User: How does this antibody Fv sit on its target, a DUF1801 domain-containing protein from Paenibacillus?

Target: MHEAVAEYVGNLKPHHKRAVLLLRELVLERLPHAEEGFGHGFPLYRLRREPVVGIAHRKKGLMLYIMRPELVASYSDRLAGQLDGKSCICLKRAGKPLRDDLFPVIEEMLLAL

Starting design: VH: QVQLQQSGPGLVKPSGTLSLTCAVSGASISILYWYSWVRQSPGRGLEWIGGILYSGYTNYSPSLKSRVTMSVDQPKNQFSLHLTSVTAADTAVYYCARVRISEVYWGQGTLVTVSS VL: DIQLTQSPSSLSVSVGDRVTITCRASQAIKYYLAWYQQKPGKAPKLLLYAADFLKSGVPSRFSGSGSGTDFTLTISSLQPEDFATYYCQHQGLTYFFGGGTKVEIK

Co-folded model of the target and the binder:
Amino acid sequence: MHEAVAEYVGNLKPHHKRAVLLLRELVLERLPHAEEGFGHGFPLYRLRREPVVGIAHRKKGLMLYIMRPELVASYSDRLAGQLDGKSCICLKRAGKPLRDDLFPVIEEMLLAL
Amino acid sequence: QVQLQQSGPGLVKPSGTLSLTCAVSGASISILYWYSWVRQSPGRGLEWIGGILYSGYTNYSPSLKSRVTMSVDQPKNQFSLHLTSVTAADTAVYYCARVRISEVYWGQGTLVTVSS
Amino acid sequence: DIQLTQSPSSLSVSVGDRVTITCRASQAIKYYLAWYQQKPGKAPKLLLYAADFLKSGVPSRFSGSGSGTDFTLTISSLQPEDFATYYCQHQGLTYFFGGGTKVEIK
Repeated sequence: MHEAVAEYVGNLKPHHKRAVLLLRELVLERLPHAEEGFGHGFPLYRLRREPVVGIAHRKKGLMLYIMRPELVASYSDRLAGQLDGKSCICLKRAGKPLRDDLFPVIEEMLLAL
Repeated sequence: QVQLQQSGPGLVKPSGTLSLTCAVSGASISILYWYSWVRQSPGRGLEWIGGILYSGYTNYSPSLKSRVTMSVDQPKNQFSLHLTSVTAADTAVYYCARVRISEVYWGQGTLVTVSS
Repeated sequence: DIQLTQSPSSLSVSVGDRVTITCRASQAIKYYLAWYQQKPGKAPKLLLYAADFLKSGVPSRFSGSGSGTDFTLTISSLQPEDFATYYCQHQGLTYFFGGGTKVEIK
């Protein structure tokens, strides 16, 4: 685990930490060639030095960024209204369970990057 | 230590249903793994049948999709394969597997013979 | 559907030989390819994943290369325990196997 990512997750409340770590595991498993880093205040994943994925805990909730807006748009119907902008998918809101029912869709998008 | 233990009948009549169960020990069924079935017959090599996620989401081989059903039983920590309308071409060793890109755990294999 | 074509289907080799097995995908699959070793009566064993990542505990004489459609498994110096059948597998939404390559003693 990248040092800045470890610090980021270590500062999260336990239930937020578990959700971020689960999403991180999914991303790393599906993008084994991705380089883990940290940028803009959150874990950031690069292919060939270009950012492709971000994982951010925000006030609004747990966010997954997929830095391919055209790819994200092609899945909009299957994301069930969880899109926030062109590249951001809300996977958890405060007081609600993690949307792990969307993991198959996220897996498809990750494999397409 | 994660182990996969297969069970189910080794003999099935033509036109019947092949049914196998895989019990997982040493870990709970996890969203991060596919729970998959693979078979191997003497003329075909290894054939991926399909997989199921913790949530019940399935992905099946297109050539078998019309005859395959998979299920997961989270309380029992088990997952299962059903293949309908079997013929002699379905005679094979069947393996269950717990699968990530970087890691695979296999069941012991079950020879299933389709015979009258 | 992704189809994987392995070549050769079999080869006869001696201990110490350099062995090269190829796998060709019917369409580009990036680096999402695994290599397995299988001995008679046993489940397949994962050797390499994502084209070139060596599974922990697998000897360093095994290596993988390729991306897109053309992939290679190399055994730099064959050992007696390496006589087996080798399979490639797509690691995408579907997990189709190649036809296998039987590596036999000469």

Reply: The heavy chain lies against target helices bearing L22, E29, F103 and E107, while the light chain covers target P32, H33 and L111. Numbering is sequential along each chain. All structures and binding outcomes here are computational estimates, not measurements.

User: Heavy-chain W34 hydrogen-bonds to target E107, and heavy-chain R100 forms salt bridges with target E25 and E29. Would you expect W34H with R100Y to help engagement?

Reply: No, they are predicted to hinder it. The histidine hydrogen-bonds to target R30 and E107, and the tyrosine to target E25. These bonds may not repay the lost salt bridges and tryptophan packing.

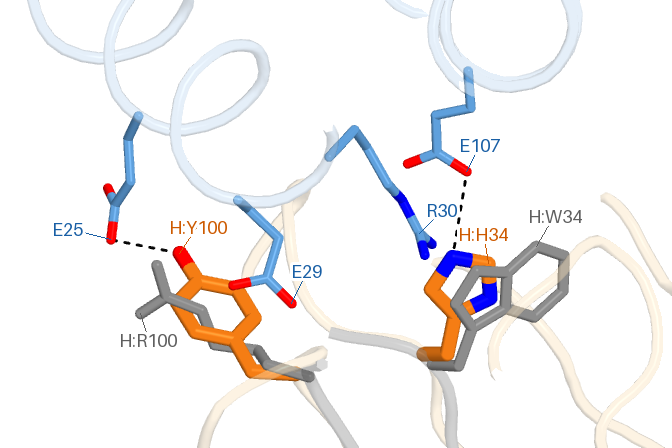
Heavy-chain W34H and R100Y near target E25, E29, R30 and E107, with old side chains gray, new ones orange and target residues blue. The close-ups each come from a single predicted structure, whose polar contacts are dashed; only those that persist from model to model count as bonds in the text.

User: Heavy-chain L32 rests against target L22, E25 and L26, and light-chain Y31 against target P32 and H33. Do L32M and Y31F loosen the hold?

Reply: Yes, the predicted hold is reduced. Both replacements keep the same partners, so the contacts don't explain it.

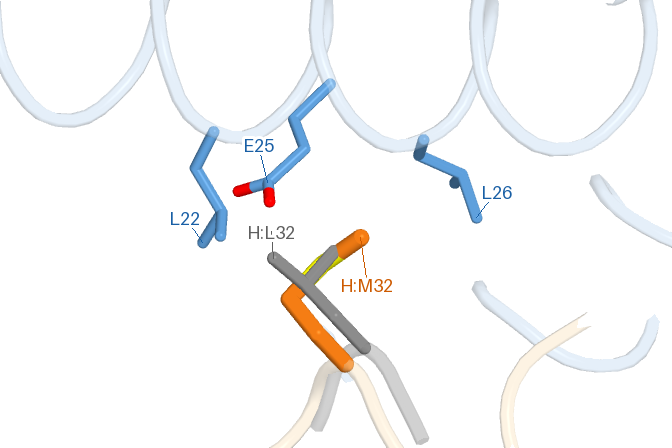
Heavy-chain L32M beside target L22, E25 and L26.

User: Heavy-chain I101 contacts target E29 and R30, light-chain G92 grazes target L111, and light-chain L93 meets target E108 and L111. Should I101L, G92D and L93I, plus heavy-chain L32E, improve the binder?

Reply: No, expect a steep decline, with no reliable pose to inspect. Burying glutamate among target leucines could be costly, but no mutation is isolated.

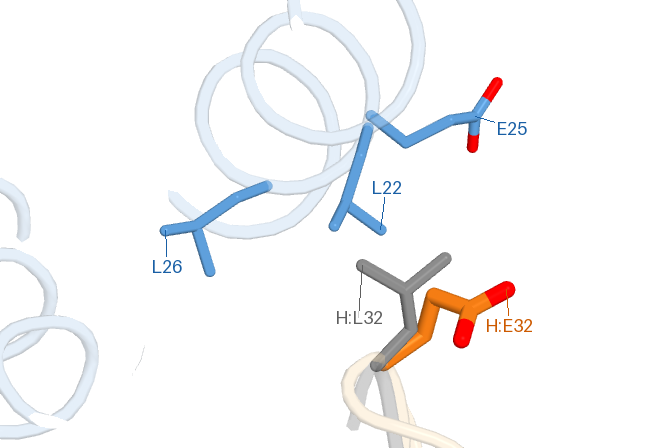
Heavy-chain L32E laid onto the earlier pose, near target L22, E25 and L26.

User: Light-chain Y32 hydrogen-bonds to target R30's backbone and leans on target L111. In which direction does Y32M, with heavy-chain I101R, push binding?

Reply: Sharply downward, in the prediction. Methionine keeps the packing but loses the hydrogen bond, while arginine brings positive charge near target R30. Either could hurt.

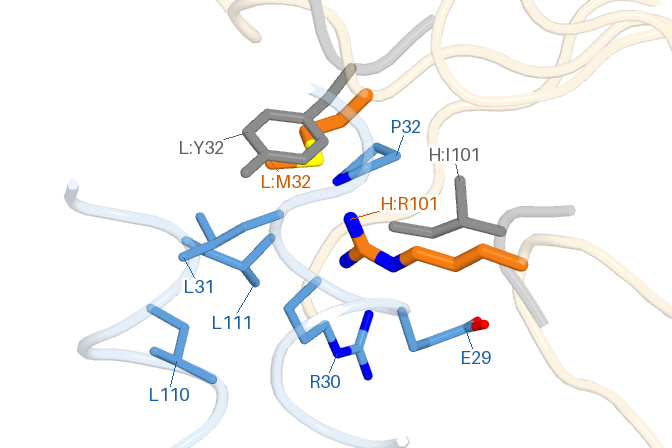
Heavy-chain I101R and light-chain Y32M around target E29, R30 and L111.

User: Determine whether binding rises after light-chain Y31I and L93I, at the contacts with target P32, H33, E108 and L111.

Reply: No, predicted binding falls a long way. Light-chain I31 keeps its partners, but light-chain I93 loses target L111, and light-chain A50 loses its backbone bond to target H33. Isoleucine's branching near the backbone may fit poorly.

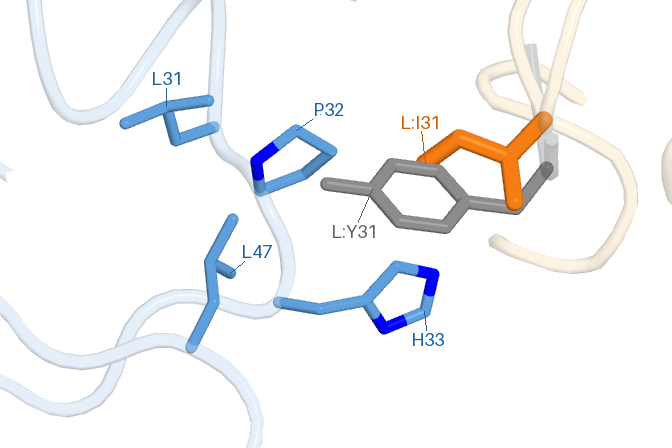
Light-chain Y31I beside target P32 and H33.

User: Heavy-chain S30 has no persistent target contact. Would S30D help engagement?

Reply: Yes, it is predicted to help, and this becomes the best design so far. The aspartate makes no lasting contact either, leaving the gain unexplained.

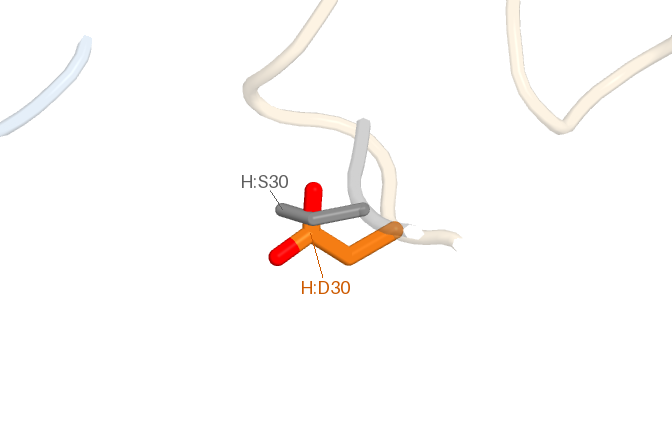
Heavy-chain S30D, with no target residue near enough to draw.

User: Heavy-chain I31 touches target L22, D100 and F103, and light-chain F53 covers target P32 and H33. Do I31V and F53L weaken the hold?

Reply: No, the modelled hold is about the same. The smaller side chains reach the same partners, suggesting the extra bulk is dispensable. The pair isn't adopted.

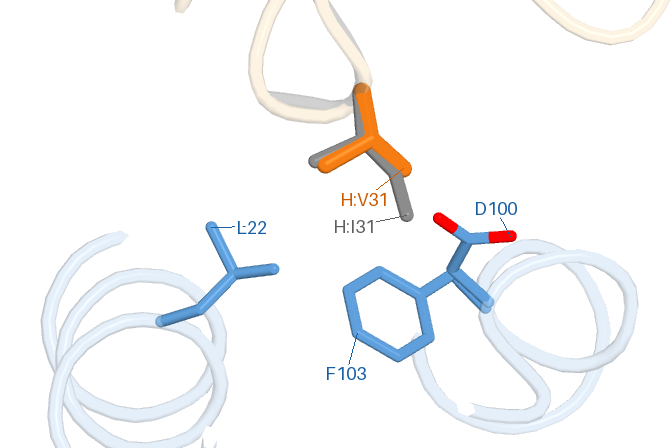
Heavy-chain I31V against target L22, D100 and F103.

User: Suppose light-chain F53L comes with heavy-chain R100M, replacing the arginine paired with target E25 and E29. Should we expect improvement?

Reply: Yes, improvement is expected, and both carry forward. Methionine lies against target E29 without salt bridges, and leucine still covers target P32 and H33. The previous step hints that methionine matters more, perhaps because exposed salt bridges barely repay the cost of shedding water.

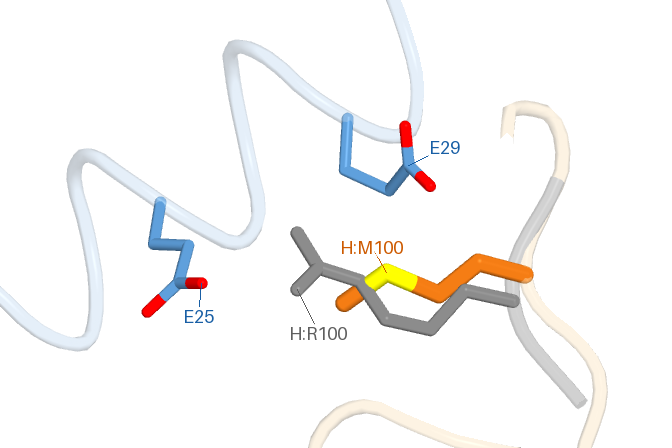
Heavy-chain R100M beside target E25 and E29.

User: Light-chain A50 touches target P32 and H33, and light-chain Y32 meets target R30 and L111. Which way do A50D and Y32D push binding?

Reply: Far downward, by prediction, and no dependable pose emerges. Short, charged side chains probably suit this proline and leucine surface badly.

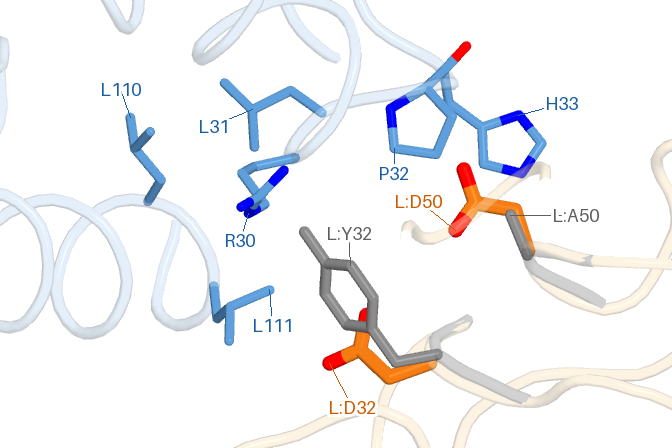
Light-chain Y32D and A50D laid onto the earlier pose, near target R30, P32, H33 and L111.

User: Does binding rise after heavy-chain L32V, at the target's L22 and L26 patch, with light-chain Y31F, Y32R and L53F, around target R30 to H33?

Reply: No, computed binding falls greatly, and the pose changes. The valine moves to target E107 and E108, both phenylalanines reach target L22, and the arginine pairs with target E25 and E29. The original fit seems to be lost.

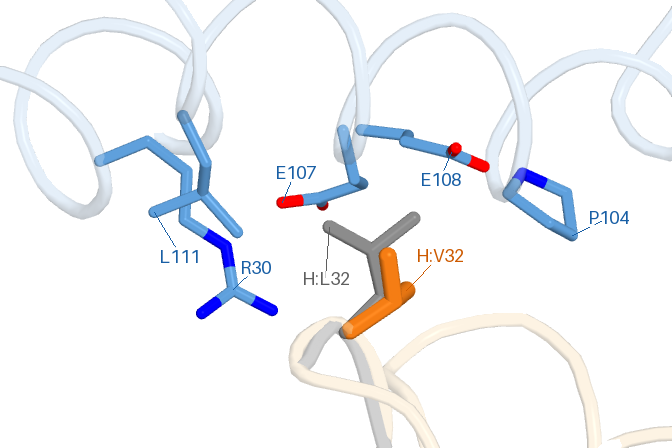
Heavy-chain L32V near target R30, E107 and E108, with the old binder laid onto the new pose.

User: Light-chain Y32 and L93 both press on target L111. Would Y32L with L93K help engagement?

Reply: No, they are predicted to hinder it badly. Leucine keeps target L111 but loses the bond to target R30, and lysine only brushes target E108. A nearby opposite charge apparently cannot offset the lost bond and packing.

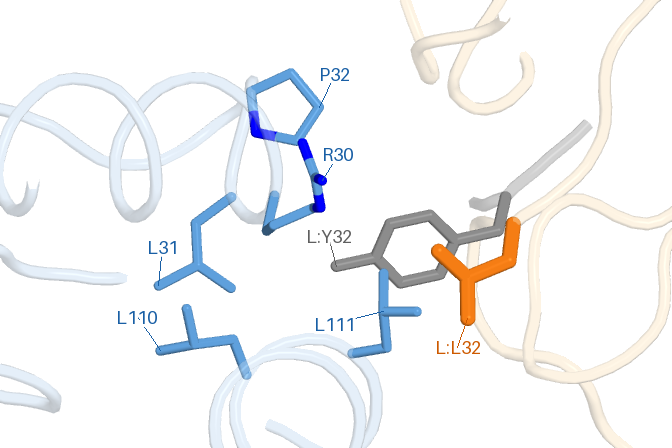
Light-chain Y32L beside target R30 and L111.

User: Heavy-chain M100 rests on target E29, and light-chain G92 hardly reaches target L111. Do M100N and G92L reduce the hold?

Reply: Yes, the predicted hold is much reduced, although asparagine hydrogen-bonds to target E29 and leucine meets target L111. Heavy-chain I101 shifts its packing off target R30, so the added contacts may come with loop strain.

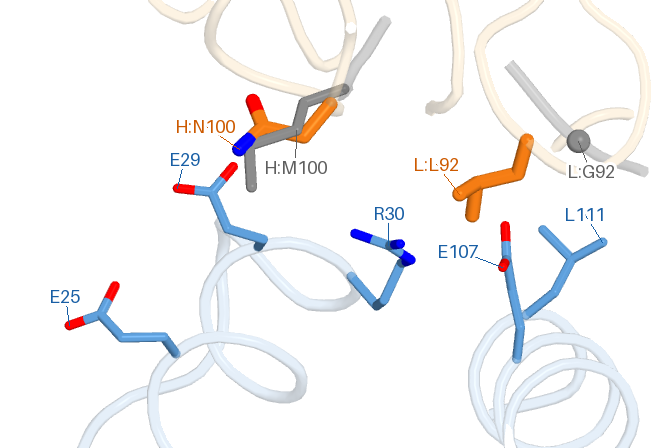
Heavy-chain M100N and light-chain G92L near target E29, R30 and L111.

User: Heavy-chain Y54 and S102 hydrogen-bond to target D100 and E29 respectively, while light-chain Y95 has no regular target partner. Should Y54R, S102K and Y95K, plus heavy-chain I31V, improve the binder?

Reply: Yes, improvement is expected, and all four join the best design so far. Arginine forms a salt bridge with target D100, heavy-chain K102 keeps only the backbone bond to target E29, and valine retains its partners. Light-chain K95 stays out of contact. Positive charge may suit this acidic surface, though no single mutation can be credited.

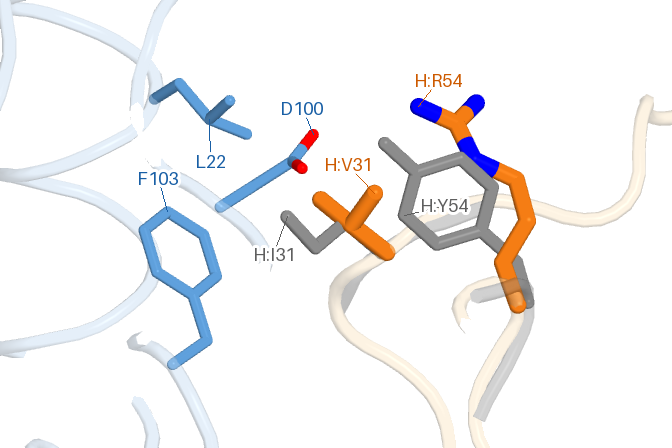
Heavy-chain I31V and Y54R beside target L22, D100 and F103.

User: Light-chain D52 hydrogen-bonds to target H33. In which direction does D52A push binding?

Reply: Predicted binding stays roughly put, so the aspartate remains. Alanine loses the bond, but light-chain A50 gains packing against target H33, possibly compensating.

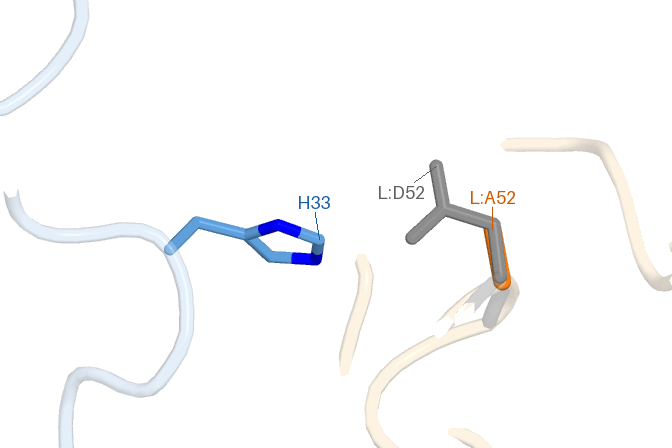
Light-chain D52A near target H33.

User: Light-chain K30 bonds to target A112's backbone and touches target L113. Determine whether binding rises after K30A.

Reply: No, computed binding stays about flat, and the lysine is kept. Both contacts vanish, suggesting this grip on the target's tail adds little.

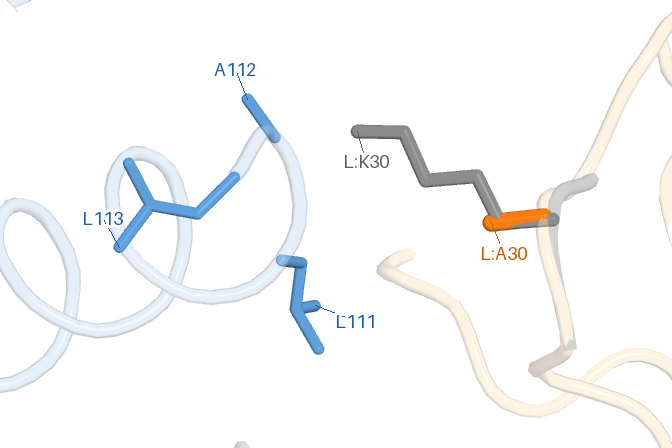
Light-chain K30A near target L111, A112 and L113.

User: Heavy-chain V31 and M100 touch target F103 and E29 respectively, and light-chain Y31 and Y32 line target R30 to H33. Would V31M, M100R, Y31L and Y32F help engagement?

Reply: No, expect them to hinder it severely. Methionine keeps the contacts and arginine restores the salt bridges, but leucine loses target P32, and phenylalanine lacks the hydroxyl that bonds to target R30. Those losses plausibly contribute, as may undoing heavy-chain R100M.

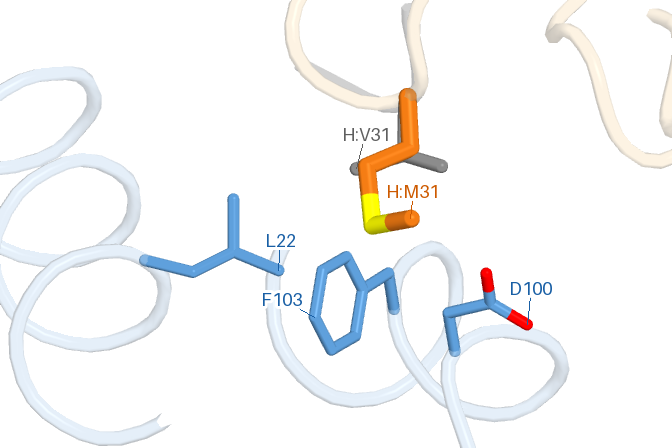
Heavy-chain V31M against target L22, D100 and F103.

User: Heavy-chain I101 lies across target E29, R30 and P32, and heavy-chain V31 across target L22, D100 and F103. Do I101S and V31I loosen the hold?

Reply: Yes, the predicted hold weakens. Serine adds hydrogen bonds to target E29 but gives up the packing, and heavy-chain I31 misses target L22. Nonpolar coverage may be worth more here than extra bonds.

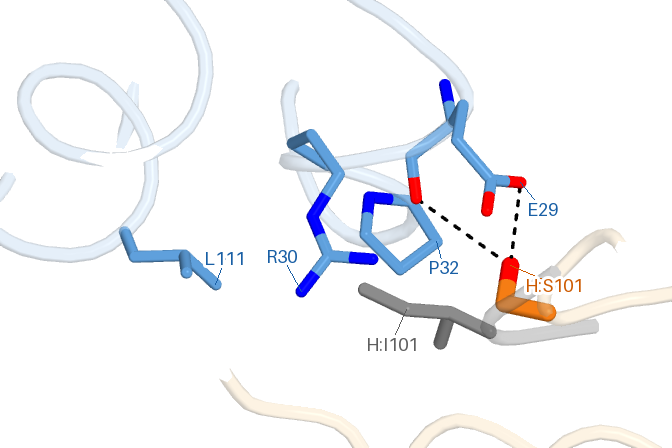
Heavy-chain I101S beside target E29, R30 and P32.

User: Which design comes out best, and what does this target want?

Reply: The best carries heavy-chain S30D, I31V, Y54R, R100M and S102K with light-chain F53L and Y95K. It is predicted to bind far better than the start, with a confidently modelled interface.

Final design: VH: QVQLQQSGPGLVKPSGTLSLTCAVSGASIDVLYWYSWVRQSPGRGLEWIGGILRSGYTNYSPSLKSRVTMSVDQPKNQFSLHLTSVTAADTAVYYCARVMIKEVYWGQGTLVTVSS VL: DIQLTQSPSSLSVSVGDRVTITCRASQAIKYYLAWYQQKPGKAPKLLLYAADLLKSGVPSRFSGSGSGTDFTLTISSLQPEDFATYYCQHQGLTKFFGGGTKVEIK

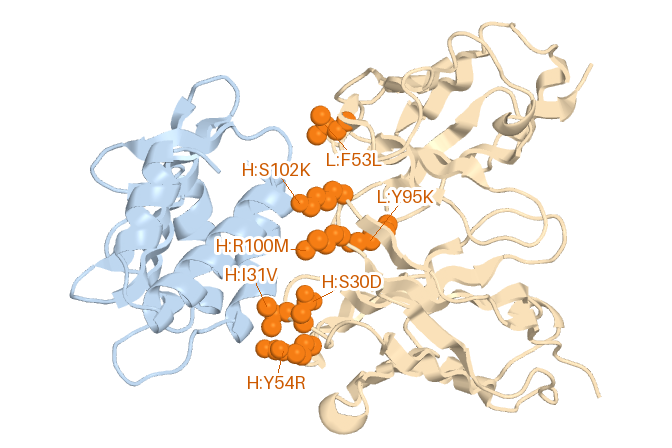
The final complex, with the target pale blue, the binder pale orange and side chains that differ from the start as orange spheres.

The predictions favor nonpolar side chains at heavy-chain 31 and 32 over target L22, L26 and F103, and heavy-chain M100 and I101 around target E29. The favored design also keeps heavy-chain W34 bonded to target E107 and pairs heavy-chain R54 with target D100.

On the light chain, they favor Y31 over target P32 and H33, L93 against target L111, and Y32 with its hydroxyl on target R30's backbone. Every step replacing light-chain Y32 fares far worse, though always alongside other mutations. Light-chain 30, 52 and 53 look more tolerant.

The predictions discourage placing charge on the target's leucine and proline patches, putting arginine beside target R30, and trading close packing for extra hydrogen bonds.